# Mutating a minibinder against the NUDIX protein YjhB

Target, the ADP-ribose pyrophosphatase YjhB from Apibacter: MEKIKNLNVRVYGLLVKDNSLMFLNEMYAGKQLLKLPGGGLELGEGTLDTLKREFKEELNLEVTIQEHFYTQDFFLKSKLTPDSQLLTVYYKVDCNNFSNLQIIEKSIHEVVWIPLDKINIDTITLPVDKIVLKKLLKKTPRYLE

Starting minibinder, 82 residues: MLTEEERRARLEEAFDEARAIARAHGFSSQREYSPDINIIKLTYSKDGRQFKFRINLDEQPDPDAFRADLRAKLEAKLAAQQ

A model of the two together, with the target as the first chain:
């Protein structure tokens, strides 16, 4: 087995608009890959900085971070870089102005909005995204004070 | 005769072409899919400007005709932006 030599931290945003969740469509190896927006943490920044930077860099969107949602708590080996492990962190985010949405990242073909009650988890490729979406869609009640 | 799977794949090729044309003009693409009624809503946006198409997938039995129609409508909208 390959020894793990690197740790990659990735941060993703759950952005809901009009009861639909934002996904990004990226074509990879002839297949459509639905991903949540986000990306890799860079040295010198925190997870919130990462997420704000990625939304700006990929989509030209200014987002506000609402709350932490999920941190992956199990070992995950990267399939793309076999000597790397992943740590993924998910936040709920809001955006109050979509008029400036611009897809800047060339690998992103389109933004895909899927109504929360119509998300088919079986079509989601990335394993941690499936876990997060199952948790999100269970509709755990929030206690209002 | 195309299967439903082949028809849907051909419709996705039409969406891919439209997206590429829009992107060449600086427009970013968004879609919203309503699987209950088989509707796709397409939004193309640039610098706060946007235009939209509503596509009933059940009304597109001929993907080649759809592809030509979508392209023509998109190009007309893009020309109106100049």

The site centered on an exposed target strand, H109 to P115, with the loop from L101 to I108 on one side and K118 on the other. The binder's first strand paired with it through backbone hydrogen bonds, S29 to target V111 and R31 to target V111 and W113. Binder S28, Q30 and E32 laid their side chains against the target, and R31 formed a salt bridge with target E110. From the first helix, R19 reached target H109 and E110, and R23 reached the loop backbone. Binder P35 and D36 met target K118.

All structures and outcomes here come from a model, so they are plausible predictions that no experiment has checked. Each step mutated the parent, the best design up to that point, and was compared with it.

## 1. S28Y

S28Y gave a much poorer predicted binder. In the parent, this serine at the start of the binder's first strand rested against target Q102 and I103 and hydrogen-bonded to the I103 backbone. The tyrosine variant could not be placed reliably on the target. A large ring probably cannot occupy the serine's space, and its hydroxyl lies too far out to make the same bond.

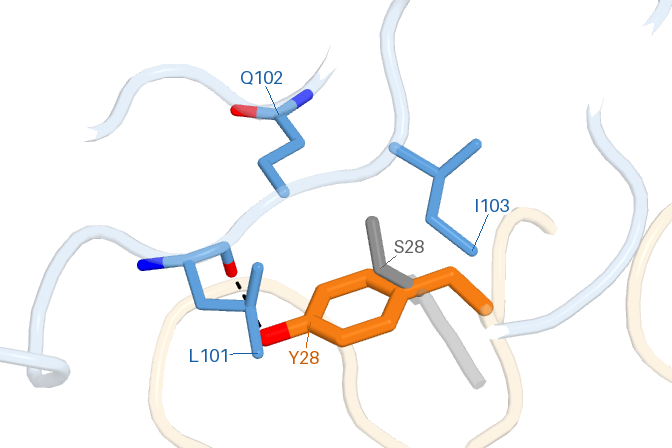
S28Y beside target L101, Q102 and I103, with the old side chain in gray, the new one in orange and target residues in blue. Each close-up shows one of several predicted models, with close polar atoms joined by dashes; the text follows the consensus of the predictions, so the two can differ.

## 2. S28T

With S28T, the modelled interface deteriorated sharply, again leaving no trustworthy binding arrangement. Threonine keeps the hydroxyl and adds only a methyl group. Together with the tyrosine result, this suggested that the fit against target Q102 and I103 leaves very little spare room. The starting design remained the parent.

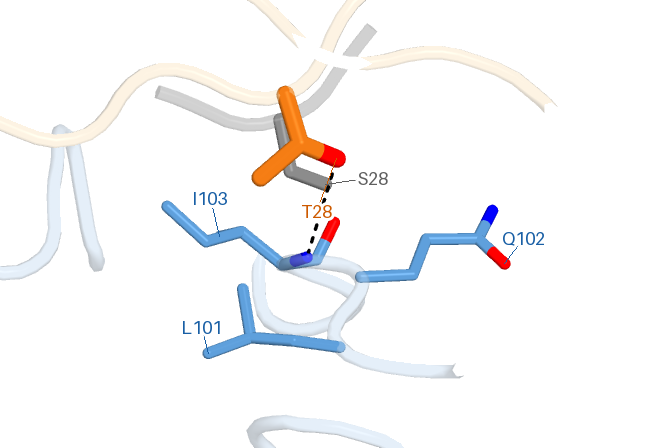
S28T with target L101, Q102 and I103.

## 3. P35A

P35A was computed to be strongly favorable. The proline, in the loop after the binder's first strand, had leaned on target K118, whereas alanine only grazed P115 and K118. The gains appeared nearby: binder Y33 settled against target V112 and made a backbone hydrogen bond with W113, and binder E32 formed a salt bridge with target K17. Binder R31 gave up its contact with V112.

Proline restricts the backbone, so removing it may have let the strand pairing extend further. This variant became the parent.

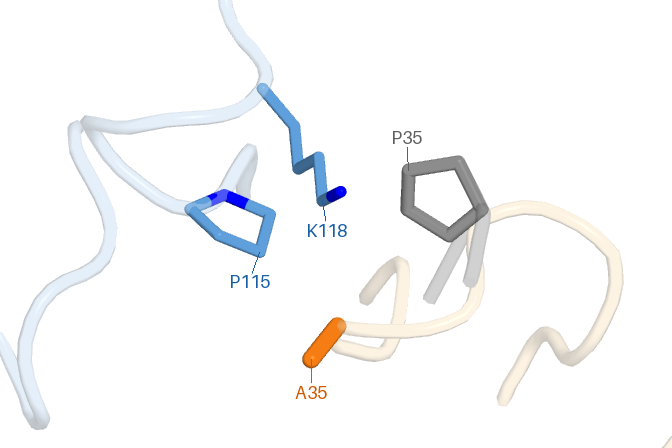
P35A near target P115 and K118, with the old binder laid onto the new pose.

## 4. S29A and A35I

The pair S29A and A35I was predicted to bind far more weakly, and the model found no convincing placement for it. Binder S29 had paired with target V111 through its backbone, which alanine could in principle also do, while A35 had only skimmed target P115 and K118. Either the lost hydroxyl or the branched bulk in the loop could have been responsible.

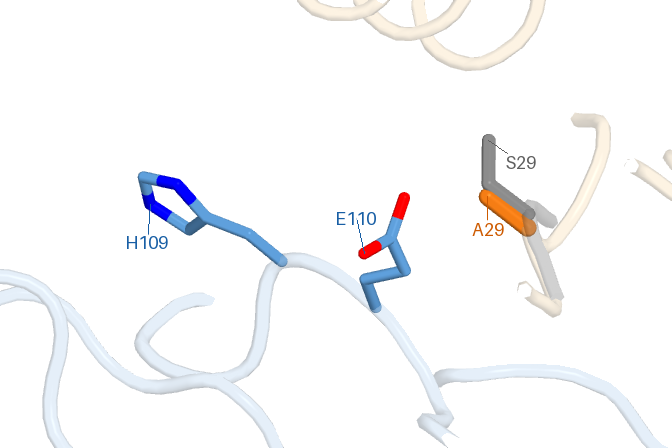
S29A with target H109 and E110.

## 5. R23Y and E32K

Together, R23Y and E32K were computed to be highly unfavorable. From the binder's helix, R23 had hydrogen-bonded to the backbone of target E105 and I108, whereas tyrosine merely brushed K106. On the strand, K32 still lay against target W113, but the salt bridge to K17 was gone, as expected from reversing the charge.

Binder Y33 and I37 also lost contact with target V112 and K118, respectively. New contacts from binder S29 to E110 and R31 to V112 did not compensate. Both mutations removed polar interactions, so neither could be singled out.

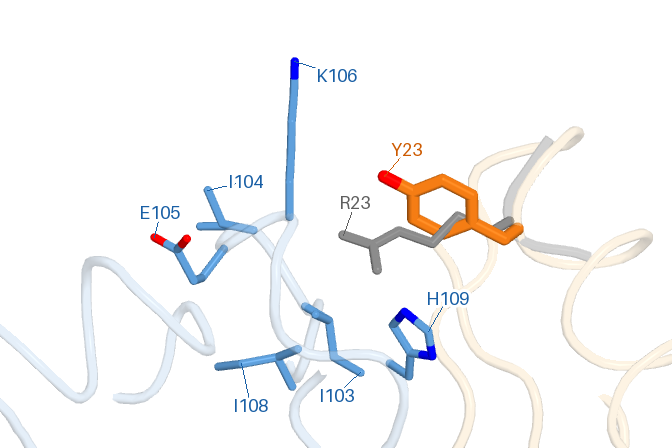
R23Y beside the target segment from I103 to H109.

## 6. E32P

E32P produced a far poorer predicted binder, with no dependable pose. The binder's glutamate had lain against target W113 and paired with K17. Proline lacks both its reach and its charge, and has no backbone NH. In the middle of the pairing strand, it probably also distorted the backbone that its neighbors presented to the target.

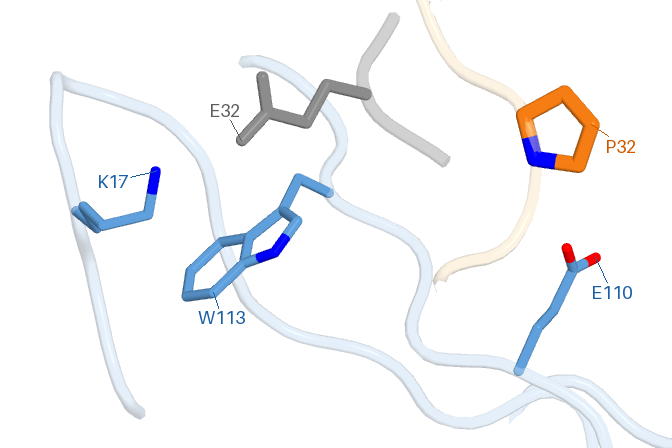
E32P with target K17, E110 and W113, the variant laid onto the earlier design's pose.

## 7. K46H and D47G

The modelled interface improved with K46H and D47G. These positions, at the end of the binder's second strand and in the following loop, made no lasting target contact before or after, so contacts did not explain the gain. Glycine often suits a tight turn and may have helped the binder's fold, but its effect was not separated from the histidine's. Both mutations were carried forward.

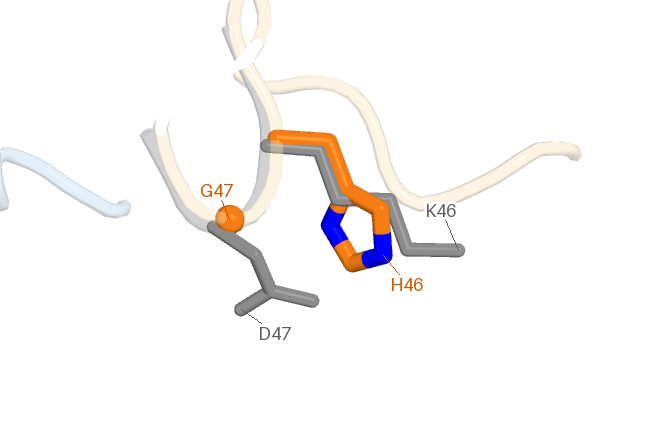
K46H and D47G, with no target residue close enough to be drawn.

## 8. F27Y

F27Y left predicted binding essentially unchanged. Neither ring, in the loop leading into the binder's first strand, made steady contact with the target. The neighboring G26 backbone and S28 gained hydrogen bonds to target Q102, but these brought no clear benefit, perhaps because exposed polar groups bond about as well to water. The parent kept F27.

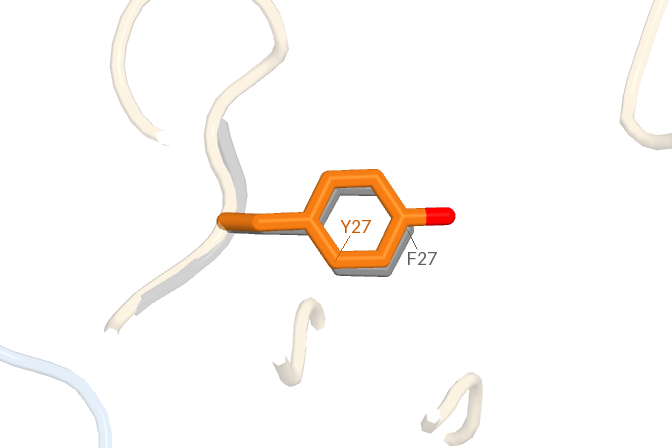
F27Y, with no target residue near enough to show.

## 9. P63V

The P63V variant was predicted to bind more weakly. This position in the binder's second helix stayed clear of the target with either residue, so the contacts offered no explanation. Proline often suits the start of a helix, and valine may have supported the fold less well.

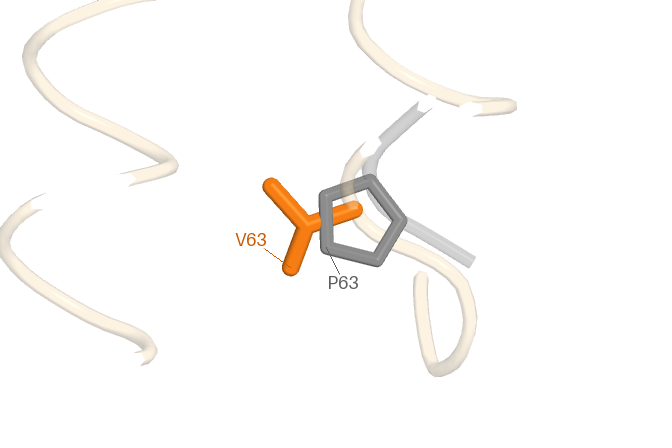
P63V, with no target residue within drawing range.

## 10. R31E

R31E was computed to be very unfavorable, and the variant's position on the target became uncertain. The arginine had sat at the center of the binder's pairing strand, its backbone bonded to target V111 and W113 and its side chain forming a salt bridge with E110. Glutamate would put a negative charge beside E110, probably turning attraction into repulsion.

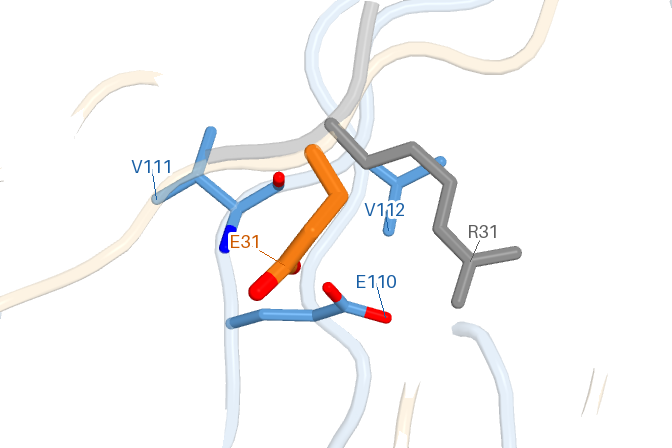
R31E with target E110, V111 and V112, the variant laid onto the earlier design's pose.

## 11. Q30Y

The modelled interface deteriorated severely with Q30Y. The binder's glutamine had fitted against target L101 and V111 while hydrogen-bonding to W113. An aromatic ring might seem suited to such hydrophobic neighbors, but the variant had no reliable pose. Tyrosine was probably too large and rigid to reproduce that fit.

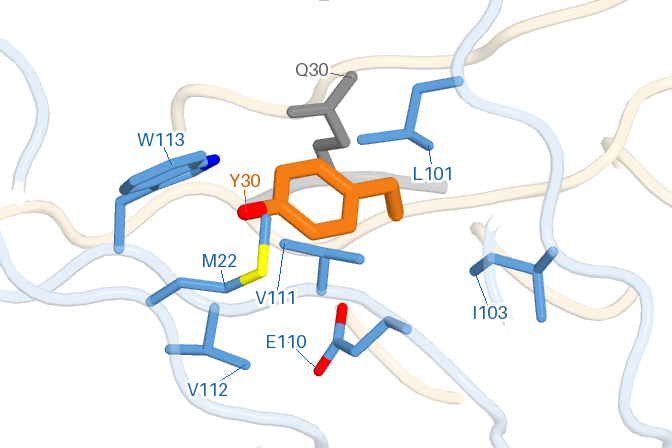
Q30Y among target residues including L101, I103, V111 and W113, the variant laid onto the earlier design's pose.

## 12. Q30N

Q30N also gave a much poorer predicted binder that the model could not place with confidence. Asparagine keeps the amide but is shorter by a methylene group. It may therefore have fallen short of target W113 and covered less of L101 and V111, which would make reach as important as the functional group.

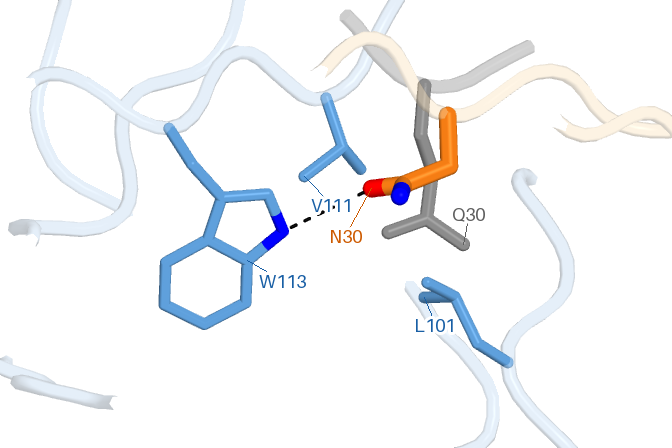
Q30N with target L101, V111 and W113.

## 13. Q30R

Q30R was predicted to bind much more weakly, likewise without a settled pose. Arginine has ample reach, but it brings a charge into the largely nonpolar space by target L101 and V111, and its tip donates hydrogen bonds without accepting them. The three substitutions suggested that this position needed glutamine's particular combination of length and a neutral amide.

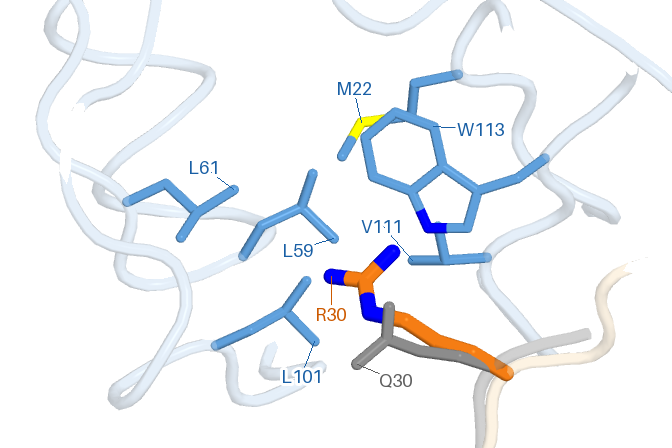
Q30R among target M22, L59, L61, L101, V111 and W113, the variant laid onto the earlier design's pose.

## 14. I37P

I37P yielded a better predicted binder. The isoleucine, in the loop after the binder's first strand, had made only glancing contact with target K118, and proline made no persistent contact at all. The contacts thus did not account for the gain, although proline may have steadied the loop in a useful shape. This variant became the parent.

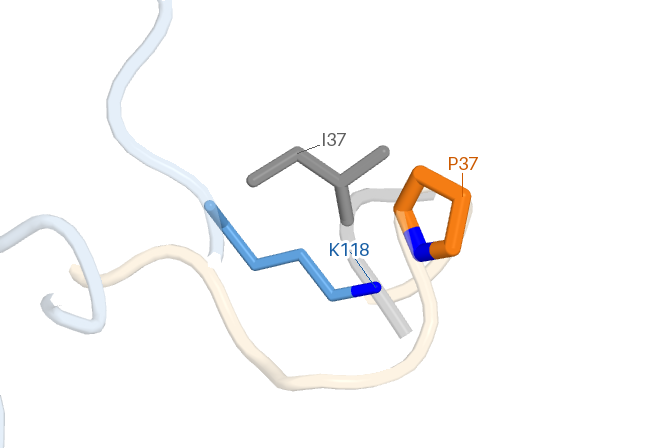
I37P near target K118.

## 15. R31V and A35F

Combining R31V with A35F was computed to be strongly unfavorable. Binder V31 kept the backbone bonds to target V111 and W113 and touched E110 and V112, but could not form the salt bridge. In the loop, F35 lay against target K118 and hydrogen-bonded to it through the backbone, a fuller contact than alanine's. The lost charge pair was a plausible cause, though the phenylalanine could also have contributed.

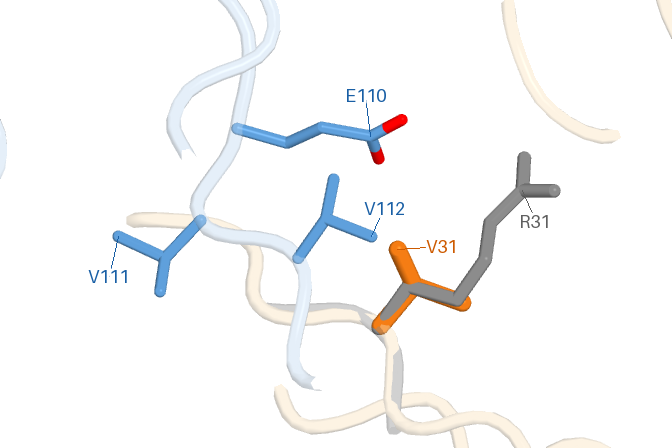
R31V with target E110, V111 and V112.

## 16. R19K and S45E

With R19K and S45E, the modelled interface deteriorated greatly. In this parent, R19 on the binder's helix lay against target H109 and E110. Lysine formed a salt bridge with E110 but lost H109. On the second strand, S45 had just reached target L101, and glutamate skimmed F98 through L101. Binder R23 also gained contact with target K106, including a hydrogen bond to its backbone.

Losing H109 or bringing a charge near hydrophobic residues might have outweighed these additions, but the paired mutations left the cause open.

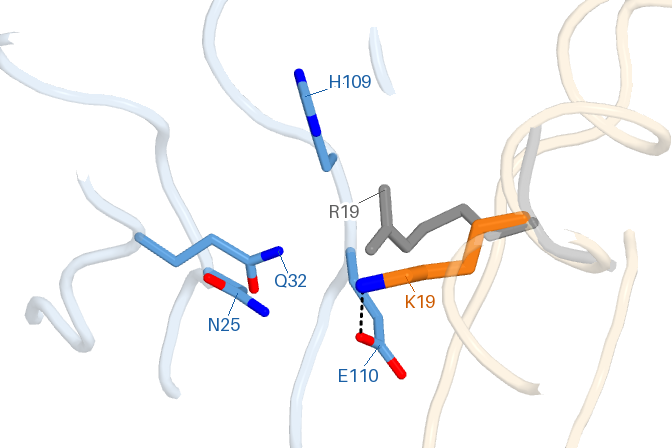
R19K with target N25, Q32, H109 and E110.

## 17. Y33H and S34T

Y33H with S34T was computed to be about neutral. At the end of the binder's pairing strand, histidine kept the backbone bond to target W113 and exchanged tyrosine's contact with V112 for one with I114. T34, like the serine, only grazed target P115 and K118. The preserved strand pairing may explain this tolerance. The parent was retained.

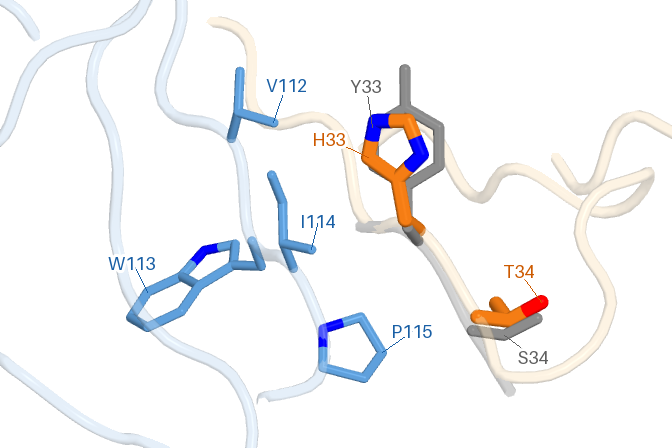
Y33H and S34T along target V112, W113, I114 and P115.

## 18. R31I

R31I on its own gave a far poorer predicted binder. The backbone bonds to target V111 and W113 survived, but the contact and salt bridge with E110 vanished, and binder R23 lost its bond to the target E105 backbone. Isoleucine suits strands well, so the result pointed to a need for arginine's long, positive side chain, consistent with the glutamate and valine variants.

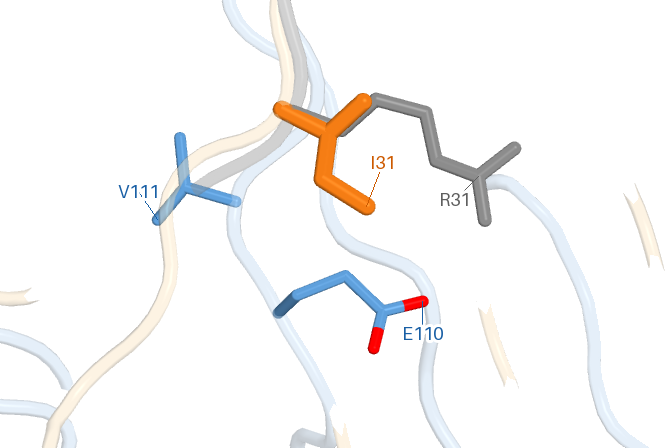
R31I with target E110 and V111.

## The resulting design

The best design came from step 14 and carried P35A, I37P, K46H and D47G. It was a far better predicted binder than the start, with a confidently modelled interface.

Final sequence: MLTEEERRARLEEAFDEARAIARAHGFSSQREYSADPNIIKLTYSHGGRQFKFRINLDEQPDPDAFRADLRAKLEAKLAAQQ

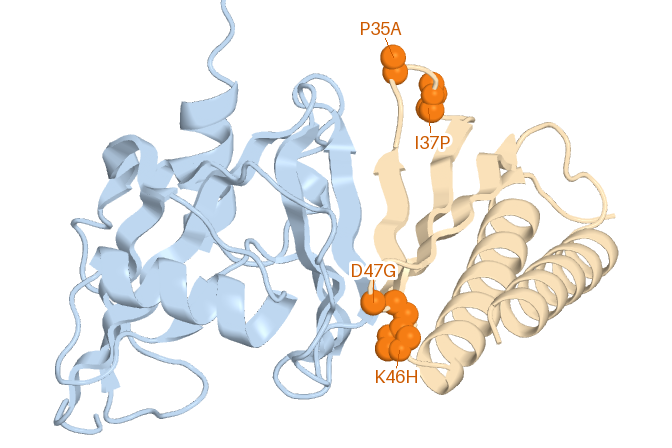
The final complex, with the target in pale blue, the binder in pale orange and the side chains that differ from the start as orange spheres.

## What this target wants from a binder

The predictions favored a binder strand paired with target V111 and W113 through the backbones of positions 29, 31 and 33. Along it, they favored a small serine at 28 against target I103, glutamine at 30 between L101, V111 and W113, and arginine at 31 opposite E110. Glutamate at 32 lay against W113, although its salt bridge to K17 did not persist in the final model. Position 33 accepted tyrosine or, alongside S34T, histidine. On the helix, R19 covered target H109 and E110 and R23 bonded to the loop backbone, but each was replaced only together with another mutation, so their individual importance remained uncertain.

The predictions disfavored extra bulk at 28, even conservative change at 30, loss of the positive charge at 31, proline at 32 and valine in place of P63. Larger residues at 35 appeared only in unfavorable pairs. The computed gains came from outside the central contacts: alanine at 35, proline at 37, and H46 with G47. The model therefore favored preserving the strand's side chains while adjusting the loops around them.